User: A tyrosine with two arginines nearby marks the site on my target, a ChlI/MoxR AAA lid domain-containing protein from Planctomycetales. My starting design is a 70-residue minibinder.

Target: MTADEIVQLQQMVRRVPIAPHVIHFALRLVRATRVEEDDVPELVREWVSWGAGPRGVQYLLLAGKARAVLEGRFFVTTDDIKAVAKPVLRHRVITNYSAESSGITPDAVVERLLDELPDRRPGDEVAASVKQALTG

Starting binder: DDEADRATLKSVYEYLKDMLKDRKKKLKALKFMLKHGDPEVAEYVREAIEQVEENIKFAEKIIRFIEKLI

Here is the predicted structure of the unmutated complex.
Amino acid sequence: MTADEIVQLQQMVRRVPIAPHVIHFALRLVRATRVEEDDVPELVREWVSWGAGPRGVQYLLLAGKARAVLEGRFFVTTDDIKAVAKPVLRHRVITNYSAESSGITPDAVVERLLDELPDRRPGDEVAASVKQALTG
Amino acid sequence: DDEADRATLKSVYEYLKDMLKDRKKKLKALKFMLKHGDPEVAEYVREAIEQVEENIKFAEKIIRFIEKLI
């Protein structure tokens, strides 16, 4: 996908704002897939070889906006992010050999993460930098 | 890189296409209700039809754009 194509798609969904706490939820989800992070859930350490990166967050927000539109809304909720989490992260979270031997898919990992992650945390009202949050 | 992006877009496209099918089923049900239902609520049903039609048209633009990128 070229830069021009990204801009065009972003322009189509520009009228669907995302509150900071929804962006922070998407960041927590992607960050939770990253094995190298200090606070990752044990299931990730057990089953994930490679987690999602900043592109995963961008796609979560984009797909969440599209879902909100299809539901007749002009704002994104954390439920939109949860609903698009599997299709977005399926190809960006890589499971390890242990997971494959046990029949654990990327979708199963994402589902368990969604069950564990809070929708909101203190400090979510502050604007988020996707790149800074993932490189820290 | 481009392969992962294309796979993501394809997966999202299929998800949104499924949602679109469900919205079109709702539209069909609303049109049936308007034709065969209680005339006392007909105006509310007409308004719902217009809203769902607008949502479908906007979403179809997004889905067609994604389809071109796959």

How do they meet?

Expert: Binder helix 1 runs from that tyrosine, Y59, and its neighbors R55 and R92 toward target L70. Helix 2 lies against target M12 and V69. All structures and effects on binding here are computed judgments from a model of the interface, not measurements. Each step is compared with the parent, the best design so far.

User: What does V12I do in binder helix 1?

Expert: Predicted affinity rises, and this becomes the parent. Valine packs against target A63 and V88; isoleucine keeps both and also reaches Y59. Its extra carbon probably fills this hydrophobic patch better.

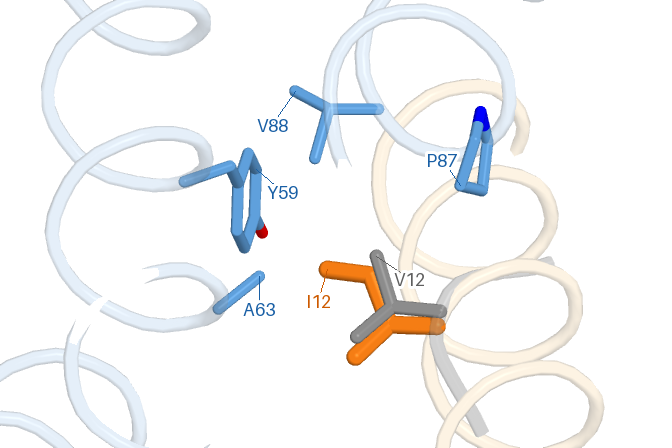
V12I near target Y59, A63, P87 and V88, with the old side chain gray, the new one orange and target residues blue. Dashes in these pictures mark polar contacts in a single prediction; the text follows the consensus of the predictions, so the two can differ.

User: And A7M in helix 1 with N55M in helix 2?

Expert: Predicted binding is reduced, so the parent stays. Either residue at binder position 7 rests on target H91. At 55, methionine trades asparagine's packing and backbone hydrogen bond with target V69 for contact with G72. It may fit poorly there, but neither change is isolated.

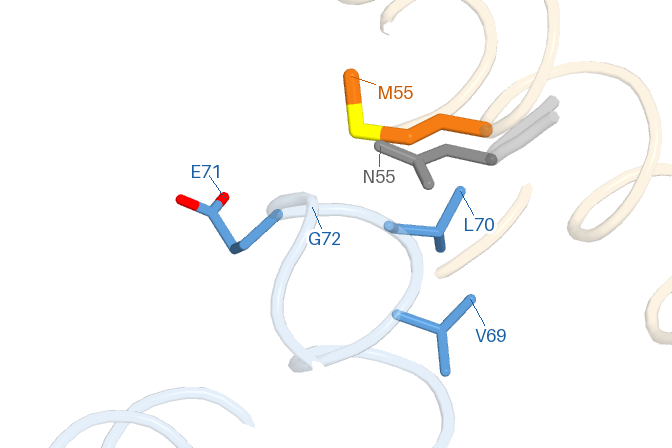
N55M beside target V69, L70, E71 and G72.

User: What about A4Q, early in helix 1, with N55G?

Expert: The pair improves predicted binding and is carried forward. Alanine only grazes target H91 and R92, whereas glutamine hydrogen-bonds to the H91 backbone and to R92. Glycine also gives up the bond to target V69, so losing that bond is unlikely to explain the previous step alone. The credit cannot be divided.

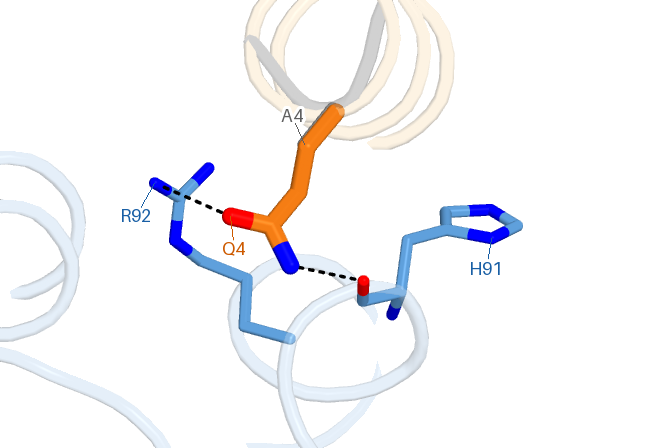
A4Q beside target H91 and R92.

User: How does M19V in helix 1 fare with K61R in helix 2?

Expert: Predicted affinity holds level, and neither is kept. Methionine touches target R67 and L70, while the shorter valine retains only L70, which may suffice. Both lysine and arginine merely brush target M12.

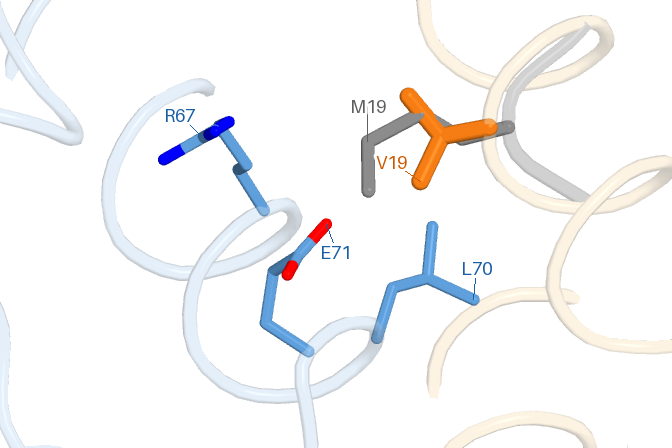
M19V near target R67, L70 and E71.

User: And D1S at the binder's tip with S11A in helix 1?

Expert: Predicted binding is unchanged, as is the parent. Position 1 has no steady contact either way. Alanine still packs on target P87 but loses serine's hydrogen bond to H91, which therefore looks dispensable.

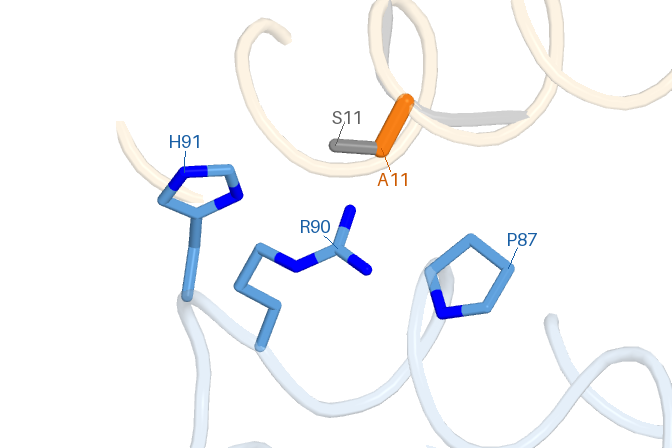
S11A near target P87, R90 and H91.

User: What does I66F do in helix 2?

Expert: Predicted affinity falls, and the change is dropped. Isoleucine skims target L9, and phenylalanine skims target L62 instead. Such faint contacts don't explain the loss; the ring may disturb the binder's own packing.

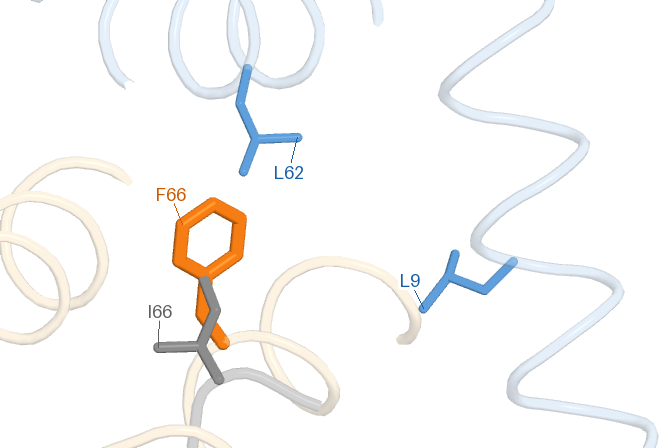
I66F near target L9 and L62.

User: What about Y13F in helix 1 with V52Q, I56L and A59G in helix 2?

Expert: Predicted affinity rises, and all four enter the parent. Glutamine hydrogen-bonds to the backbone of target L70, where valine had no steady contact. Position 13 stays off the interface, 56 remains marginal, and glycine loses most of alanine's packing on L70.

Meanwhile, binder L16 and L20 gain contact with target L70, and binder F58 with target F74, though binder R23 loses its bond to the L70 backbone. The helices may settle more snugly here, but no single change can claim the gain.

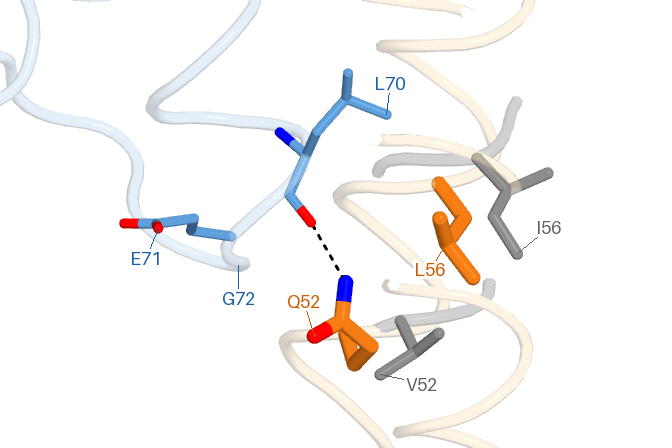
V52Q and I56L near target L70, E71 and G72.

User: And Q4E, A7R and M19F in helix 1, with P39G in a loop?

Expert: There is no real shift in predicted binding, so the parent stands. Glutamate replaces glutamine's hydrogen bonds with a salt bridge to target R92. Arginine still rests on target H91, and phenylalanine covers target R67, L70 and E71 as methionine does. Position 39 remains away from the interface.

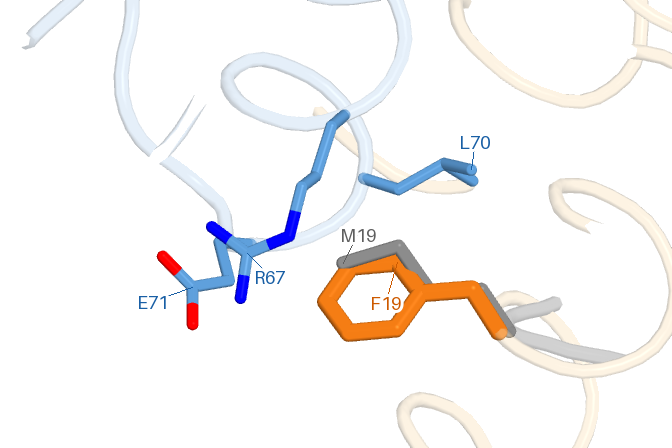
M19F beside target R67, L70 and E71.

User: What happens with T8L and Y15N in helix 1?

Expert: Predicted affinity falls steeply, and both are discarded. The variant cannot be placed reliably, so only the old contacts are informative. Binder T8 packs on target Y59 and V88 and hydrogen-bonds to R92. Binder Y15 lies against target R67, V84 and P87 and hydrogen-bonds to R67. Leucine lacks threonine's hydroxyl and asparagine lacks tyrosine's broad ring; either loss could be responsible.

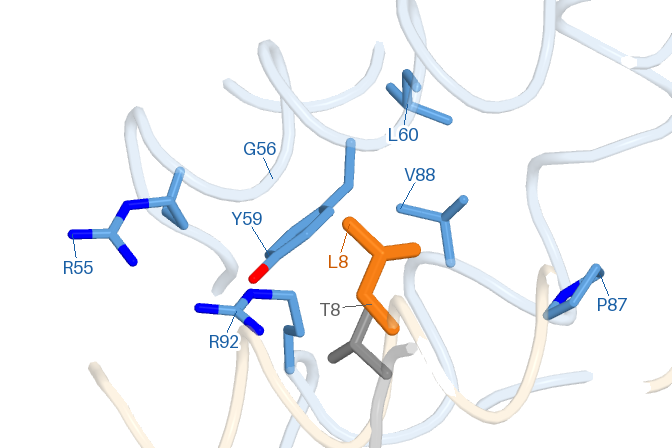
T8L, with the variant laid onto the parent's pose, near target R55, Y59, V88 and R92.

User: And D5K and L20I in helix 1, with F58Y and F65W in helix 2?

Expert: Predicted binding is sharply reduced, and the parent remains. Binder D5 forms salt bridges with target R55 and R92 and a hydrogen bond with Y59. Lysine loses these and brings positive charge toward the arginines, a plausible cause.

However, tyrosine at 58 also loses most of phenylalanine's packing on target M12, R15, V69 and F74. Tryptophan at 65 shifts from target Q8, L9 and M12 to V13 and L62. Position 20 keeps its contact with target L70.

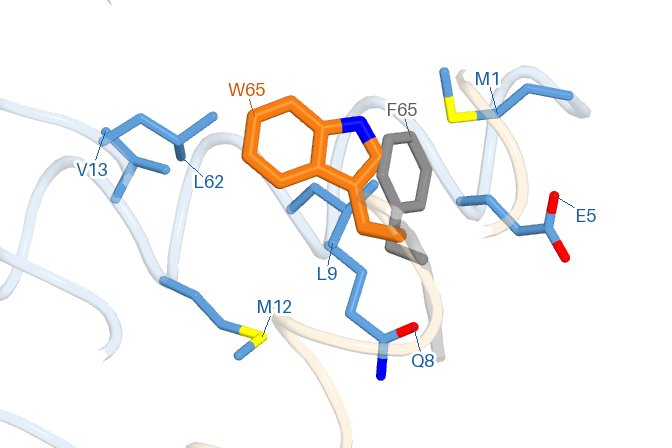
F65W near target Q8, L9, M12, V13 and L62.

User: What about Q4R and K21A in helix 1, with Q52M and F58L in helix 2?

Expert: Predicted affinity stays about the same, and none is adopted. Leucine loses target R15 but keeps M12, V69 and F74, suggesting that position 58 needs no ring. Arginine packs on target H91 and R92 without glutamine's bonds, and position 21 makes no steady contact. Methionine loses the bond to target L70's backbone, but binder R23 regains one, perhaps compensating.

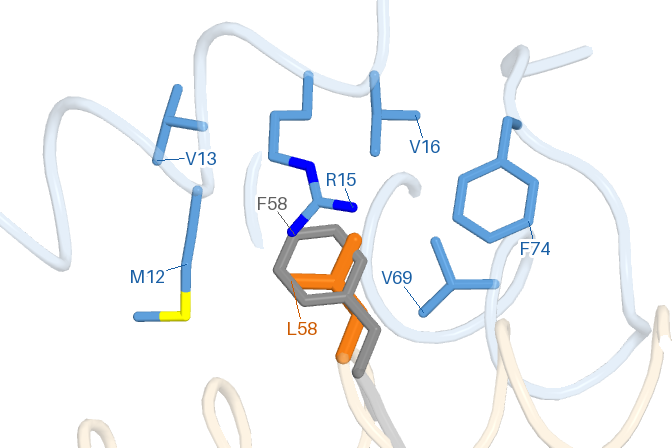
F58L near target M12, R15, V69 and F74.

User: And R23K in helix 1, with E54G, I63A and L69E in helix 2?

Expert: Predicted affinity drops a long way, so these are left behind. Lysine swaps packing on target L70 for a bond to its backbone and contact with E71. The other three lose their steady contacts: binder E54 with target R15 (a salt bridge) and F74, binder I63 with target L70, and binder L69 with target E5 and L9. Glutamate at 69 could also repel target E5. These losses may add up.

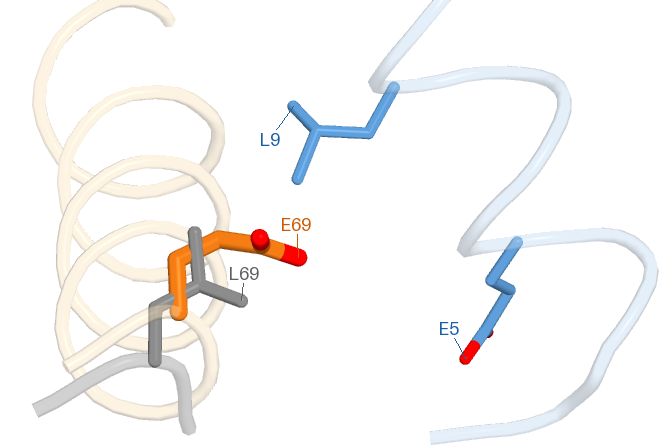
L69E near target E5 and L9.

User: What does K61R do alone?

Expert: It leaves predicted binding unchanged and is not retained. Lysine grazes target M12, and arginine only adds glancing contact with target Q8 and L9, as suits a peripheral position.

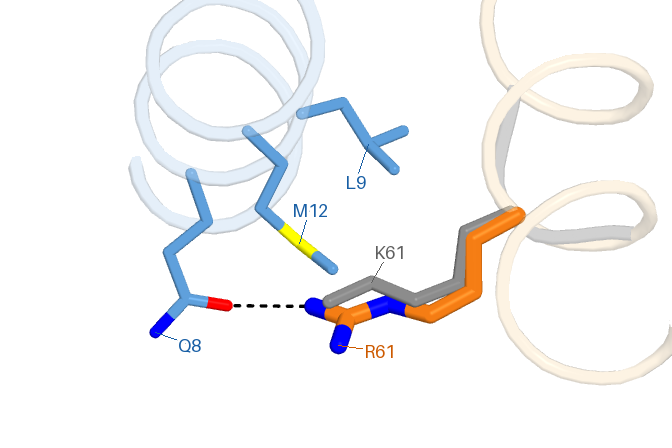
K61R near target Q8, L9 and M12.

User: And R6N, L9I, M19I and R23M, all in helix 1?

Expert: Predicted affinity is steady, so the parent carries on. Asparagine brushes target M1, where arginine had no steady contact. Isoleucine at 9 preserves packing on target M1 and Y59. Position 19 keeps target L70 but loses R67 and E71, while methionine at 23 keeps L70 and adds E71. Covering L70 seems to matter more than the exact side chains.

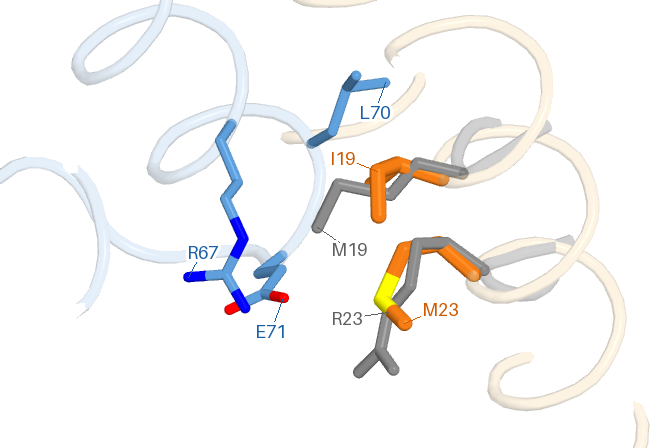
M19I and R23M near target R67, L70 and E71.

User: What about Q4R alone?

Expert: Predicted binding is about equal, and glutamine stays. Arginine packs on target H91 and R92, loses both hydrogen bonds and sits near R92's like charge. Glutamine's bonds thus appear nonessential.

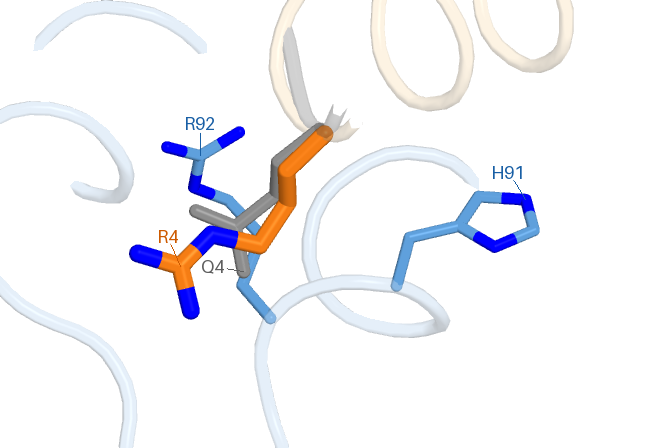
Q4R beside target H91 and R92.

User: And Y15I in helix 1, with L56M, I62T and I66V in helix 2?

Expert: Predicted binding is greatly reduced, and none is kept. No dependable placement emerges. The changes remove binder Y15's ring and its bond to target R67, and put polar threonine where binder I62 packs on target M12, V13 and A66. Positions 56 and 66 had only faint contacts. Both steps replacing Y15 lose a reliable pose, which implicates it without isolating it.

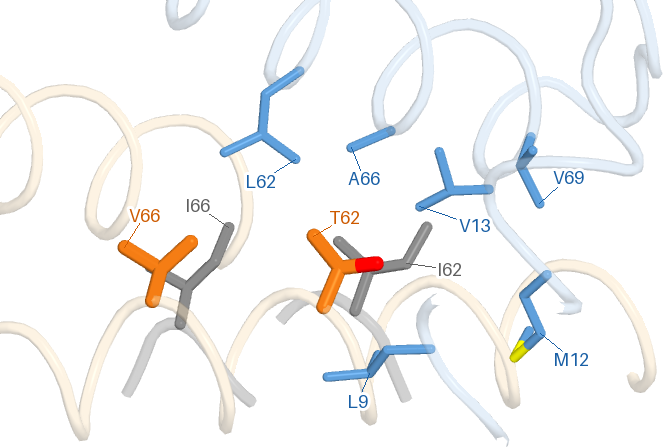
I62T and I66V near target L9, M12, V13, L62, A66 and V69.

User: Which design comes out best?

Expert: The parent carrying A4Q, V12I, Y13F, V52Q, N55G, I56L and A59G. Its predicted binding is far better than the start's, with a confidently modelled interface.

Final binder: DDEQDRATLKSIFEYLKDMLKDRKKKLKALKFMLKHGDPEVAEYVREAIEQQEEGLKFGEKIIRFIEKLI

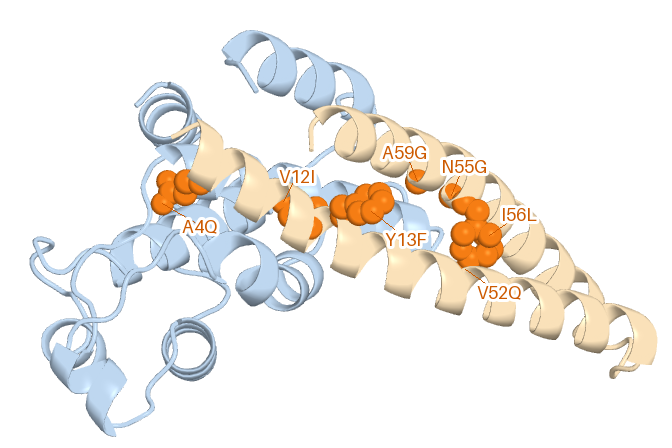
The final complex, with the target pale blue, the binder pale orange and side chains that differ from the start as orange spheres.

User: So what does this target want?

Expert: On binder helix 1, the predictions favor an acidic residue at 5 facing target R55 and R92, threonine at 8, isoleucine at 12 against target Y59, A63 and V88, and tyrosine at 15 along target R67. They also favor hydrophobic cover for target L70 from binder positions 16, 19, 20 and 63.

On helix 2, they favor nonpolar side chains at 58, 62, 65 and 69 along the target's first helix, with glutamate at 54 near target R15. Binder positions 4, 19 and 61 tolerate the alternatives tried.

The predictions argue against phenylalanine at 66. Less certainly, since these changes come in groups, they argue against positive charge at 5, replacing T8 or Y15, and stripping helix 2 of its hydrophobic contacts.